Target, a GIY-YIG nuclease family protein from Streptomyces (possibly a single domain of it): MVDIHTARTALYRLYDAEGVLLYVGITNMPNVRFATHRSKPWWKQVLRKEIEWFDTRQPAAEAEVLAIRNEQPLYNVTNSPWRSPAAES

Starting design, an 89-residue minibinder: QDEEELSDEELYRFALEDARFEIDFIRSIFRRRDPFLMRNIRKYLREARDILRLIRRDQRKLRRRGRRSEAPEAILERLEAEFAELEAQ

Backbone model:
């Protein structure tokens, strides 16, 4: 079994026909993860998938945080830091 | 690699592996208290939940075909329990 910390990880970007960025994510298995997304209502809009591979998960995850912040994909639902719900009111 | 199509059993098996990777990743973020990656923790939790839901749905399809393995069910139950522990954090 491949260790999660050393497994090669893809950073993926999903775009619609007009080049609008719909979703950004990371995965070790893009074709499997895309199958998971097909039940999402926005999946039917996806036309183009771009993948950038990283040697391990940590740098891919760090790049993902920056991409979501800087590129503002439409359907990524969590752009805020983790905080206690009481602290975020 | 552009996998052309995964059979239902292949997707089920790889989705279990995908869920394992995601859950272990979430656990490592909590354990390390990584403030940068915590910015995406809600996204990772939601993705893990979506993967587990897909696996459970697909398991019901495999039962209808009269072919199932008890080992994959035990693996899924353990992943669901681990996810519930992480979600409570």
């Amino acid at each position: 079994m491949v260790d999660i910390h050393t497994a090669r990880t893809a950073l993926y970007r999903l775009y619609d026909a007009e080049g609008v960025l719909l979703y950004v994510g990371i995965t070790n298995m893009p074709n499997v993860r895309f199958a998971t997304h097909r039940s999402k209502p926005w999946w039917k809009q996806v036309l183009r998938k771009e993948i950038e591979w990283f040697d391990t998960r940590q740098p891919a995850a760090e790049a993902e945080v920056l991409a979501i912040r800087n590129e503002q994909p439409l359907y990524n639902v969590t752009n805020s830091p983790w905080r206690s719900p009481a602290a975020e009111s | 690699q552009d996998e052309e199509e995964l059979s239902d059993e292949e997707l089920y098996r790889f989705a279990l592996e995908d869920a394992r990777f995601e859950i272990d990743f979430i656990r490592s973020i909590f354990r390390r208290r990584d403030p940068f990656l915590m910015r995406n923790i809600r996204k990772y939790l939601r993705e893990a939940r979506d993967i587990l839901r897909l696996i459970r749905r697909d398991q019901r399809k495999l039962r209808r075909r009269g072919r199932r393995s008890e080992a994959p069910e035990a693996i899924l139950e353990r992943l669901e329990a681990e996810f519930a522990e992480l979600e409570a954090q």

The site comprised target helical segments from N31 to T36 and R57 to R69, a strand from Y23 to T27, and nearby loops. The binder faced it with helices 1 and 2. All structures and effects were derived by computation, and none was measured experimentally. Mutations are always in the binder, and each variant was built on and compared with the reference, the best design up to that point.

The first variant combined F21->V and P72->A. F21, in helix 1, lay against target V2, I4, N28 and M29, while P72, in helix 3, had no lasting target contact. The result was a predicted gain, and the variant became the reference. V21 touched only target I4, and A72 stayed off the interface. The contacts do not explain the gain, although alanine generally suits a helix better than proline.

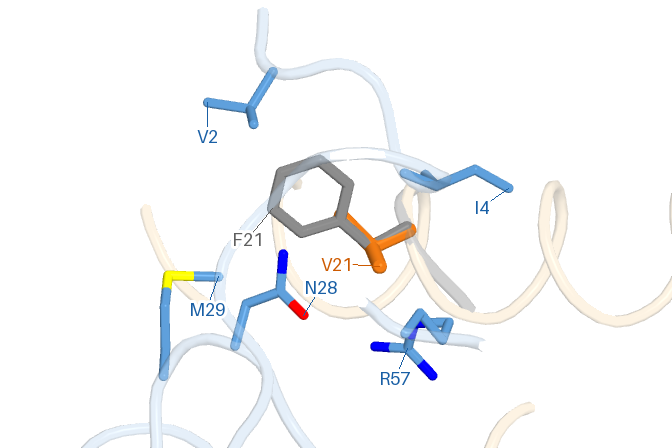
F21->V beside target V2, I4, N28 and M29, with the old side chain gray, the new one orange and target residues blue. Each close-up shows one of several predicted models, with close polar atoms joined by dashes; the text goes by what most predictions agree on, which may be fewer bonds.

F36->W and L37->Y altered helix 2, where F36 covered target E62, V65 and L66, and L37 met target A61 and E62. This variant was far less likely to bind, by the model. W36 retained only target E62, while Y37 reached target H5 and A61 and hydrogen-bonded to the Q58 backbone. The binder shifted, drawing its F25 off target I26 and A61, perhaps because the larger rings did not fit together.

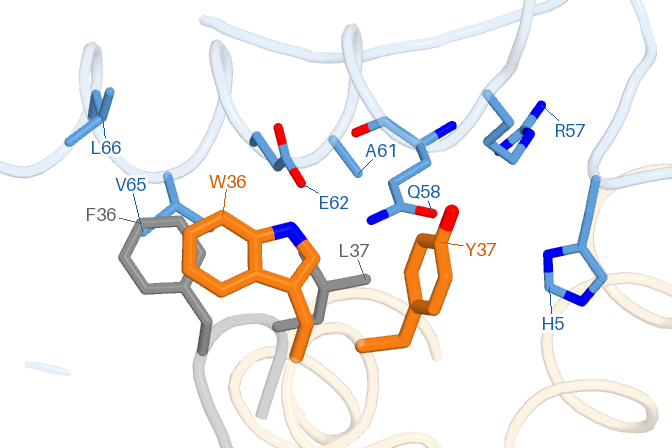
L37->Y and F36->W near target H5, Q58, A61, E62, V65 and L66.

F36->V was paired with R39->Y, which replaced an arginine touching target V65 and close to the like charge of target R69. The prediction was essentially unchanged, and the reference was kept. V36 met only target V65; Y39 also touched it and hydrogen-bonded to target N79. That bond and relief from repulsion may have offset the smaller nonpolar contact.

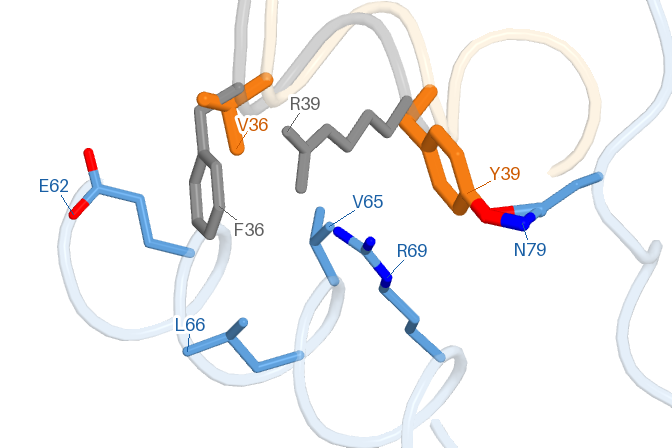
R39->Y and F36->V near target V65, L66, R69 and N79.

E3->A removed a side chain that grazed target N31, and Y44->K replaced a helix 2 ring that rested on and hydrogen-bonded to target E64. A large predicted loss followed. A3 made no lasting contact. K44 formed a salt bridge with target E64, but binder V21 and F25 lost target I4 and I26, respectively. A flexible charged chain probably could not give the support of a tyrosine.

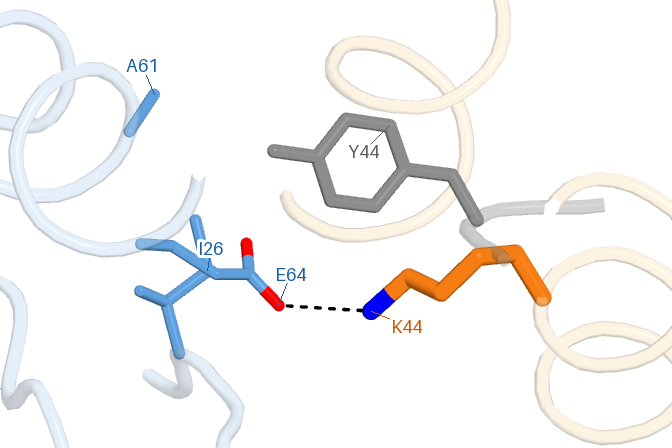
Y44->K near target I26, A61 and E64.

F14->L and D24->S changed helix 1 residues lying against target V32 and I4, respectively. The variant came out about level in the prediction and was not adopted. Both contacts survived, and binder E17 and R20 gained hydrogen bonds to the target V2 backbone. Neither original side chain appeared essential.

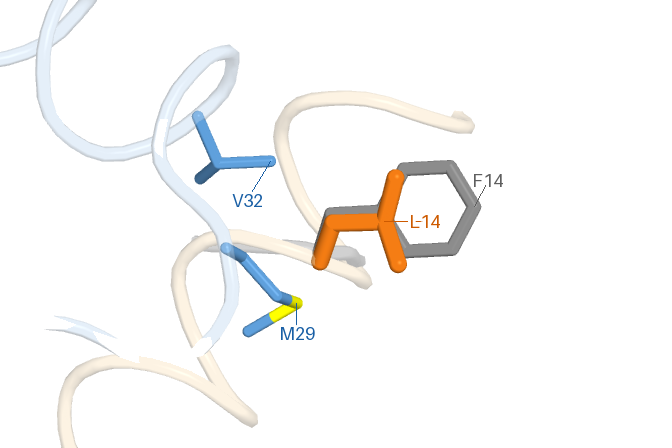
F14->L beside target M29 and V32.

R32->Y and I51->W came next. R32, in helix 1, hydrogen-bonded to target Q58, and I51, in helix 2, lay against target R33 and T36. The variant was expected to be a weaker binder. Y32 had no lasting contact, whereas W51 kept both neighbors. The binder moved, breaking the salt bridge from its E22 to target R57. Either the missing hydrogen bond or the added bulk could have been responsible.

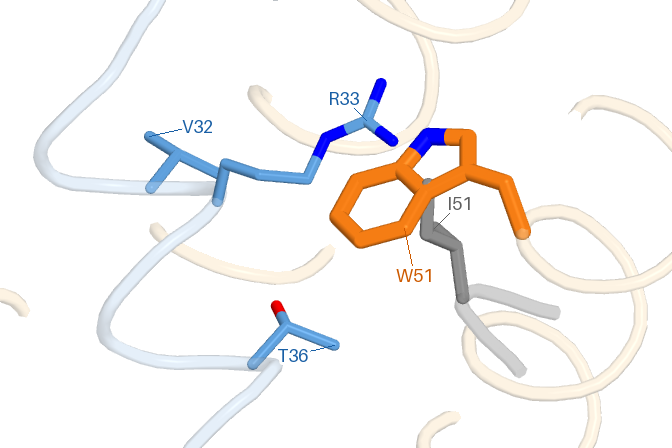
I51->W near target V32, R33 and T36.

K43->N and E47->W replaced charged residues in helix 2. K43 formed a salt bridge with target E64 and touched target Y23, I68 and T78; E47 hydrogen-bonded to target Y23 and paired with target R33. The variant fell far behind in the prediction. No reliable binding arrangement emerged, plausibly because both complementary charges were gone.

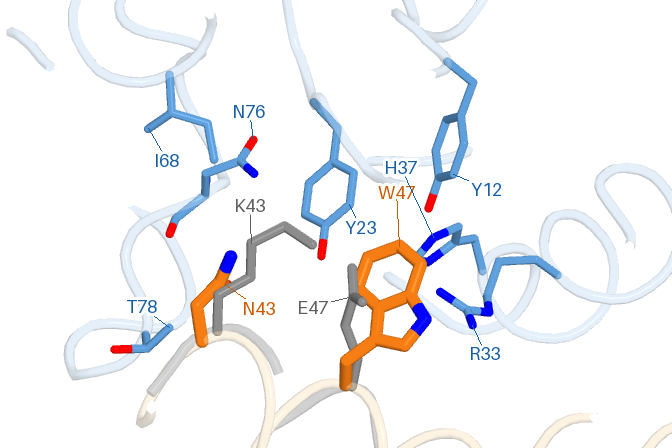
K43->N and E47->W laid onto the earlier design's pose, near target Y23, R33, I68 and T78.

D18->Q was combined with F36->W. D18, in helix 1, touched target M29 and formed a salt bridge with target R33, while F36 covered target E62, V65 and L66. The model rated this variant less likely to bind. Q18 exchanged its contacts for target V32 and a hydrogen bond to target T27. W36 kept its neighbors and bonded to the target E62 backbone. However, binder E22 lost target R57 and F25 lost target I26, so the larger side chains may have disturbed helix 1.

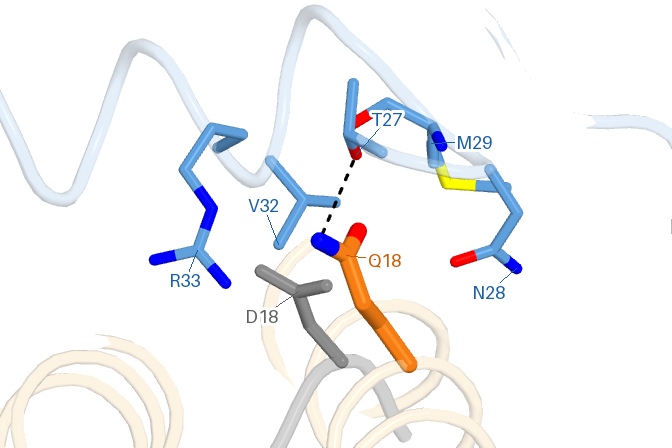
D18->Q among target T27, M29, V32 and R33.

L37->E and N40->V reversed the polarity of helix 2 positions: L37 contacted target A61 and E62, and N40 touched target V65 and hydrogen-bonded to target E64. The predicted loss was large. E37 only brushed target Q58, V40 had no lasting contact, and binder R32 and D34 lost their bonds to target Q58. Glutamate was probably unwelcome beside acidic target E62, and valine could not supply a side-chain hydrogen bond.

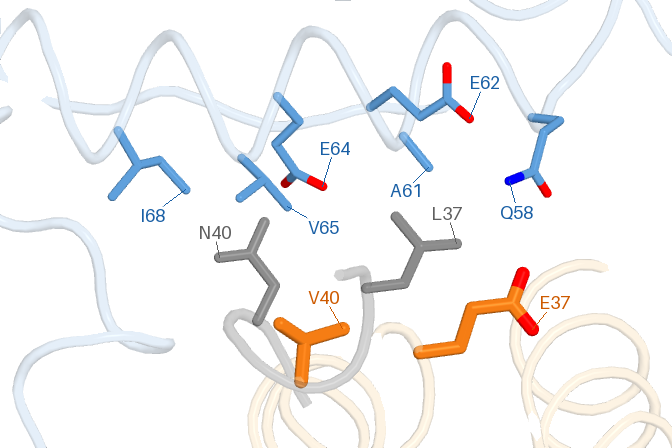
L37->E and N40->V near target Q58, A61, E62, E64 and V65.

E17->D shortened a helix 1 residue that grazed target M29, and F25->E replaced the ring lying against target I26, R57 and A61. A much weaker binder was expected. The model could not place it reliably. Putting a charge into a largely nonpolar contact was the likelier cause, though the mutations were not separated.

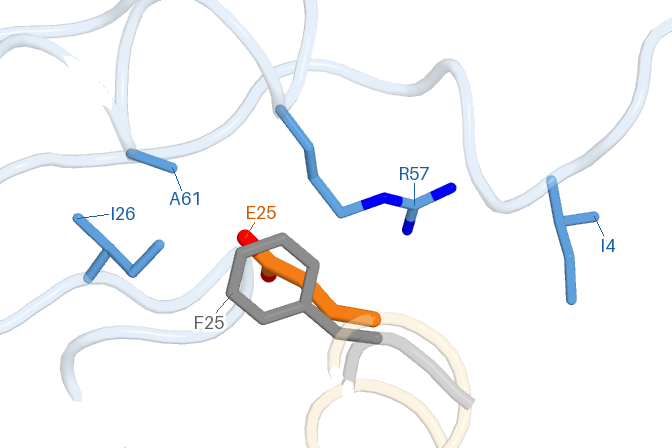
F25->E near target I26, R57 and A61.

F14->D and D18->S lay one turn apart in helix 1. F14 rested on target V32, and D18 touched target M29 and paired with target R33. This variant came out ahead in the prediction and became the reference. D14 met target M29 and hydrogen-bonded to target N31; S18 met target V32 and hydrogen-bonded to target N28. Binder L11 and A15 also gained contact with target V32. Shorter polar side chains may have let the helix settle closer, compensating for the lost salt bridge.

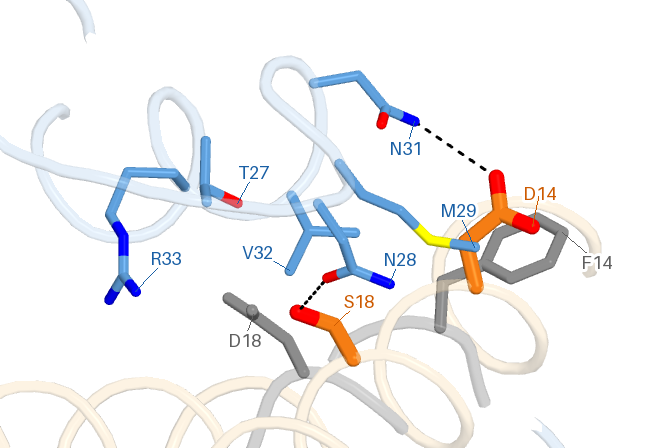
D18->S and F14->D among target N28, M29, N31, V32 and R33.

E17->D was then paired with Y44->F. E17 now contacted target V2 and M29, while Y44 lay against target I26 and E64 and hydrogen-bonded to the latter. Binding was judged far less likely by the model. D17 and F44 made only glancing contacts, and binder N40, K43 and E47 each lost an interaction. Together with Y44->K, this suggested that the ring and hydroxyl were needed together, although E17->D may have contributed.

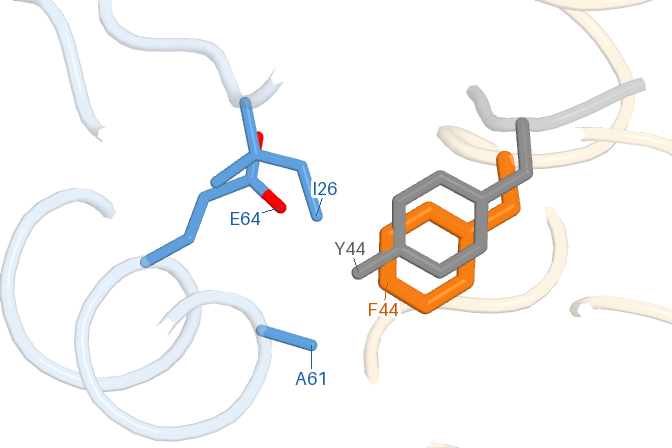
Y44->F near target I26, A61 and E64.

N40->D and K43->P changed residues that engaged target E64, N40 by a hydrogen bond and K43 by a salt bridge; K43 also touched target Y23 and I68. The outcome was a large predicted loss. The binder shifted, leaving D40 and P43 just brushing target V65 and N79, respectively. Aspartate would be expected to repel target E64, and proline to distort helix 2.

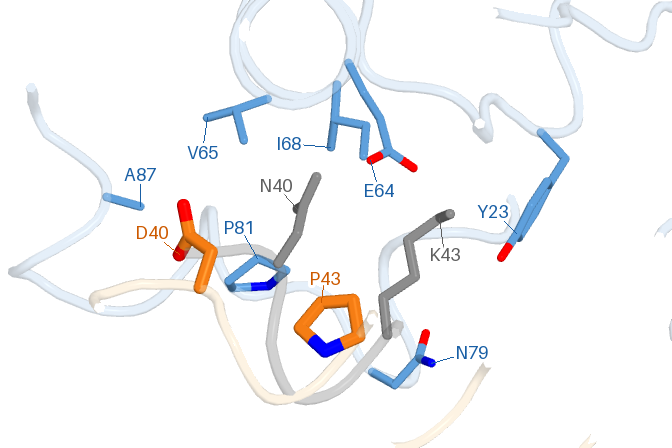
K43->P and N40->D near target Y23, E64, V65, I68 and N79.

F25->D and I51->H were made where F25 contacted target R57 and A61, and I51 contacted target V32. The variant trailed the reference badly in the prediction. As with F25->E, no dependable complex was found. Both mutations put polar groups at nonpolar contacts, where shedding water would probably be costly.

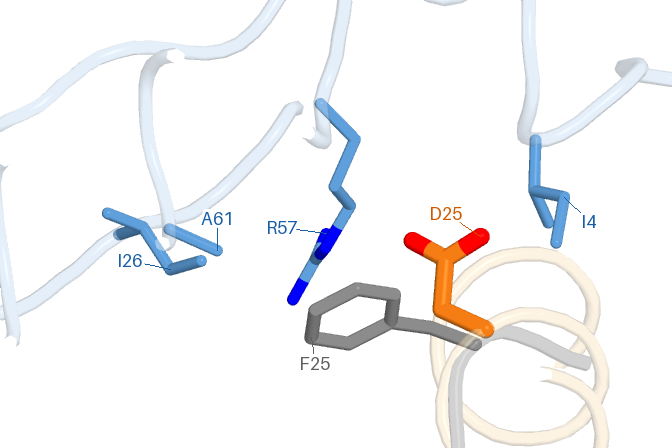
F25->D laid onto the earlier design's pose, near target I26, R57 and A61.

K43->W replaced the lysine paired with target E64, and D50->E lengthened a helix 2 residue that touched target T36 and paired with target K40. This variant was expected to bind much more weakly. W43 touched target Y23 and N79 and hydrogen-bonded to E64, while E50 added a salt bridge to target R33. Yet the binder shifted, and its E22 lost target R33. The missing charge at 43, or competition for that arginine, may have outweighed the new bonds.

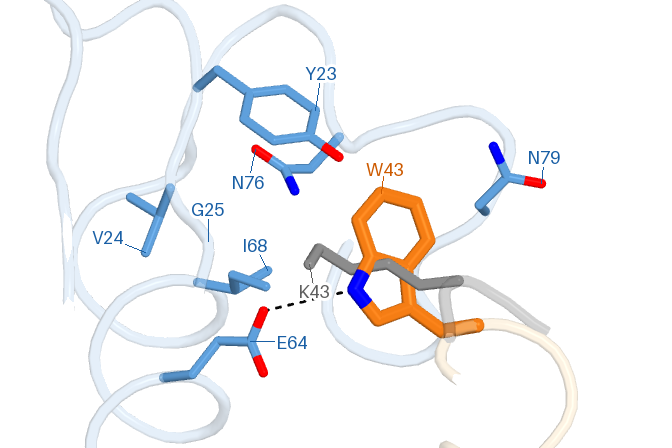
K43->W near target Y23, E64, I68 and N79.

D14->L and L54->F were introduced together. D14 touched target M29 and hydrogen-bonded to target N31, and L54, in helix 2, rested on target T36. The variant came out behind in the prediction. L14 gained target V32 but lost the hydrogen bond, and F54 added target A35. Binder A15 lost target V32, suggesting that the extra bulk loosened the fit.

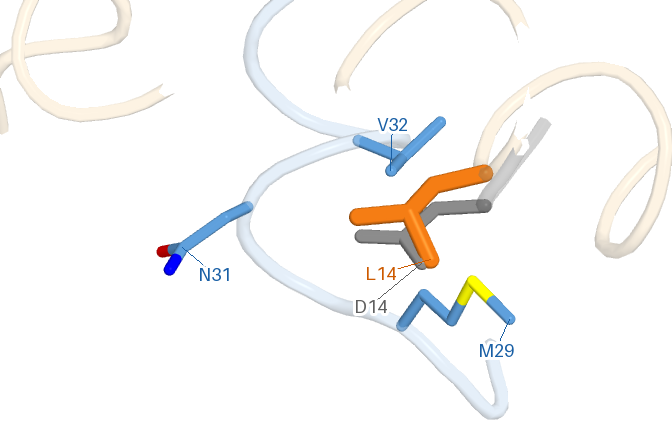
D14->L beside target M29, N31 and V32.

F25->Y added a hydroxyl to the ring contacting target R57 and A61, while E47->L removed the carboxylate bonded to target Y23 and R33. A large loss was predicted. Y25 retained only target R57, L47 touched target R33 without a salt bridge, and the binder moved. Position 25 may tolerate polar groups poorly, and leucine could reproduce neither bond of E47.

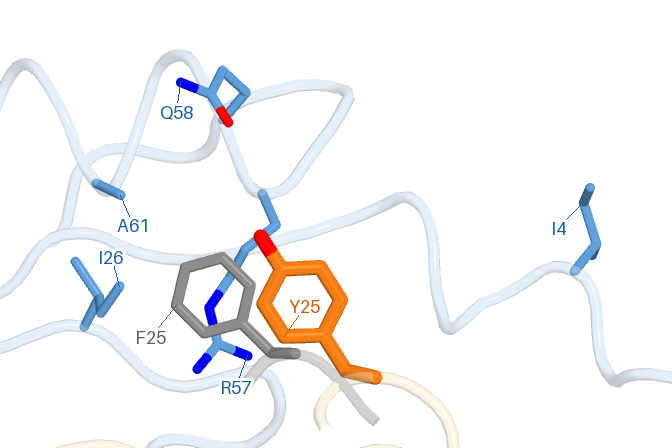
F25->Y near target I26, R57, Q58 and A61.

D14->E lengthened the residue bonded to target N31, and E22->N neutralized a helix 1 residue that paired with target R33 and R57. By the model, the variant was much less likely to bind. E14 kept only target M29, N22 merely hydrogen-bonded to target R57, and binder E47 lost its bond to target Y23. These arginines probably favored an acidic partner, and the longer E14 may have been misplaced for target N31.

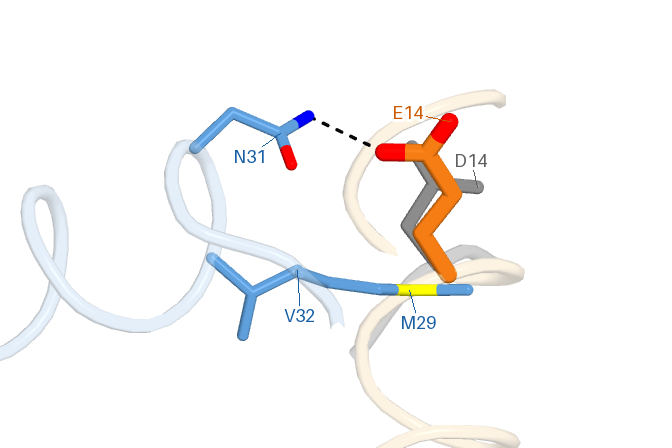
D14->E beside target M29, N31 and V32.

The best design carried F14->D, D18->S, F21->V and P72->A. It was predicted to be a far stronger binder than the start, with a confidently modelled interface.

Final design: QDEEELSDEELYRDALESARVEIDFIRSIFRRRDPFLMRNIRKYLREARDILRLIRRDQRKLRRRGRRSEAAEAILERLEAEFAELEAQ

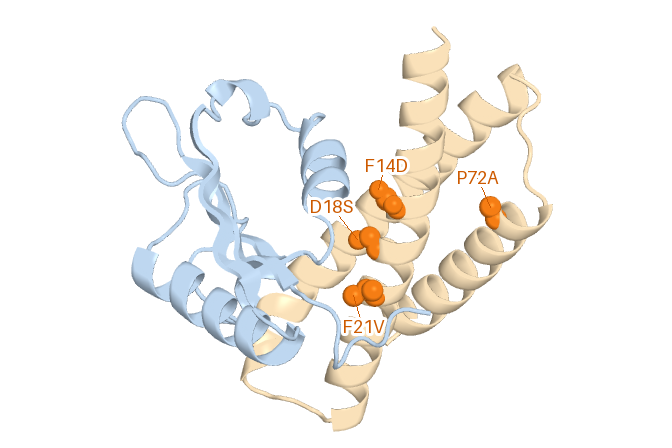
The final complex, with the target pale blue, the binder pale orange and side chains differing from the start as orange spheres.

Because mutations were made in pairs, preferences at single positions remain inferences. The predictions favored a nonpolar center, with binder F25 against target R57 and A61, and L37 against target A61 and E62. Around it they favored matched polar partners: binder N40, K43 and Y44 converging on target E64, E22 pairing with target R33 and R57, and E47 engaging target Y23 and R33. Along helix 1, they favored compact side chains, with V21 near target V2 and N28, and D14 and S18 hydrogen-bonding to target N31 and N28. Binder positions 24, 36 and 39 tolerated some substitution. The predictions argued against polar groups at 25 or 37, replacing Y44, shortening E17, removing the charge at 22, 43 or 47, and placing tryptophan at 36 or 51. New local contacts seldom helped in the model when the established ones were disturbed.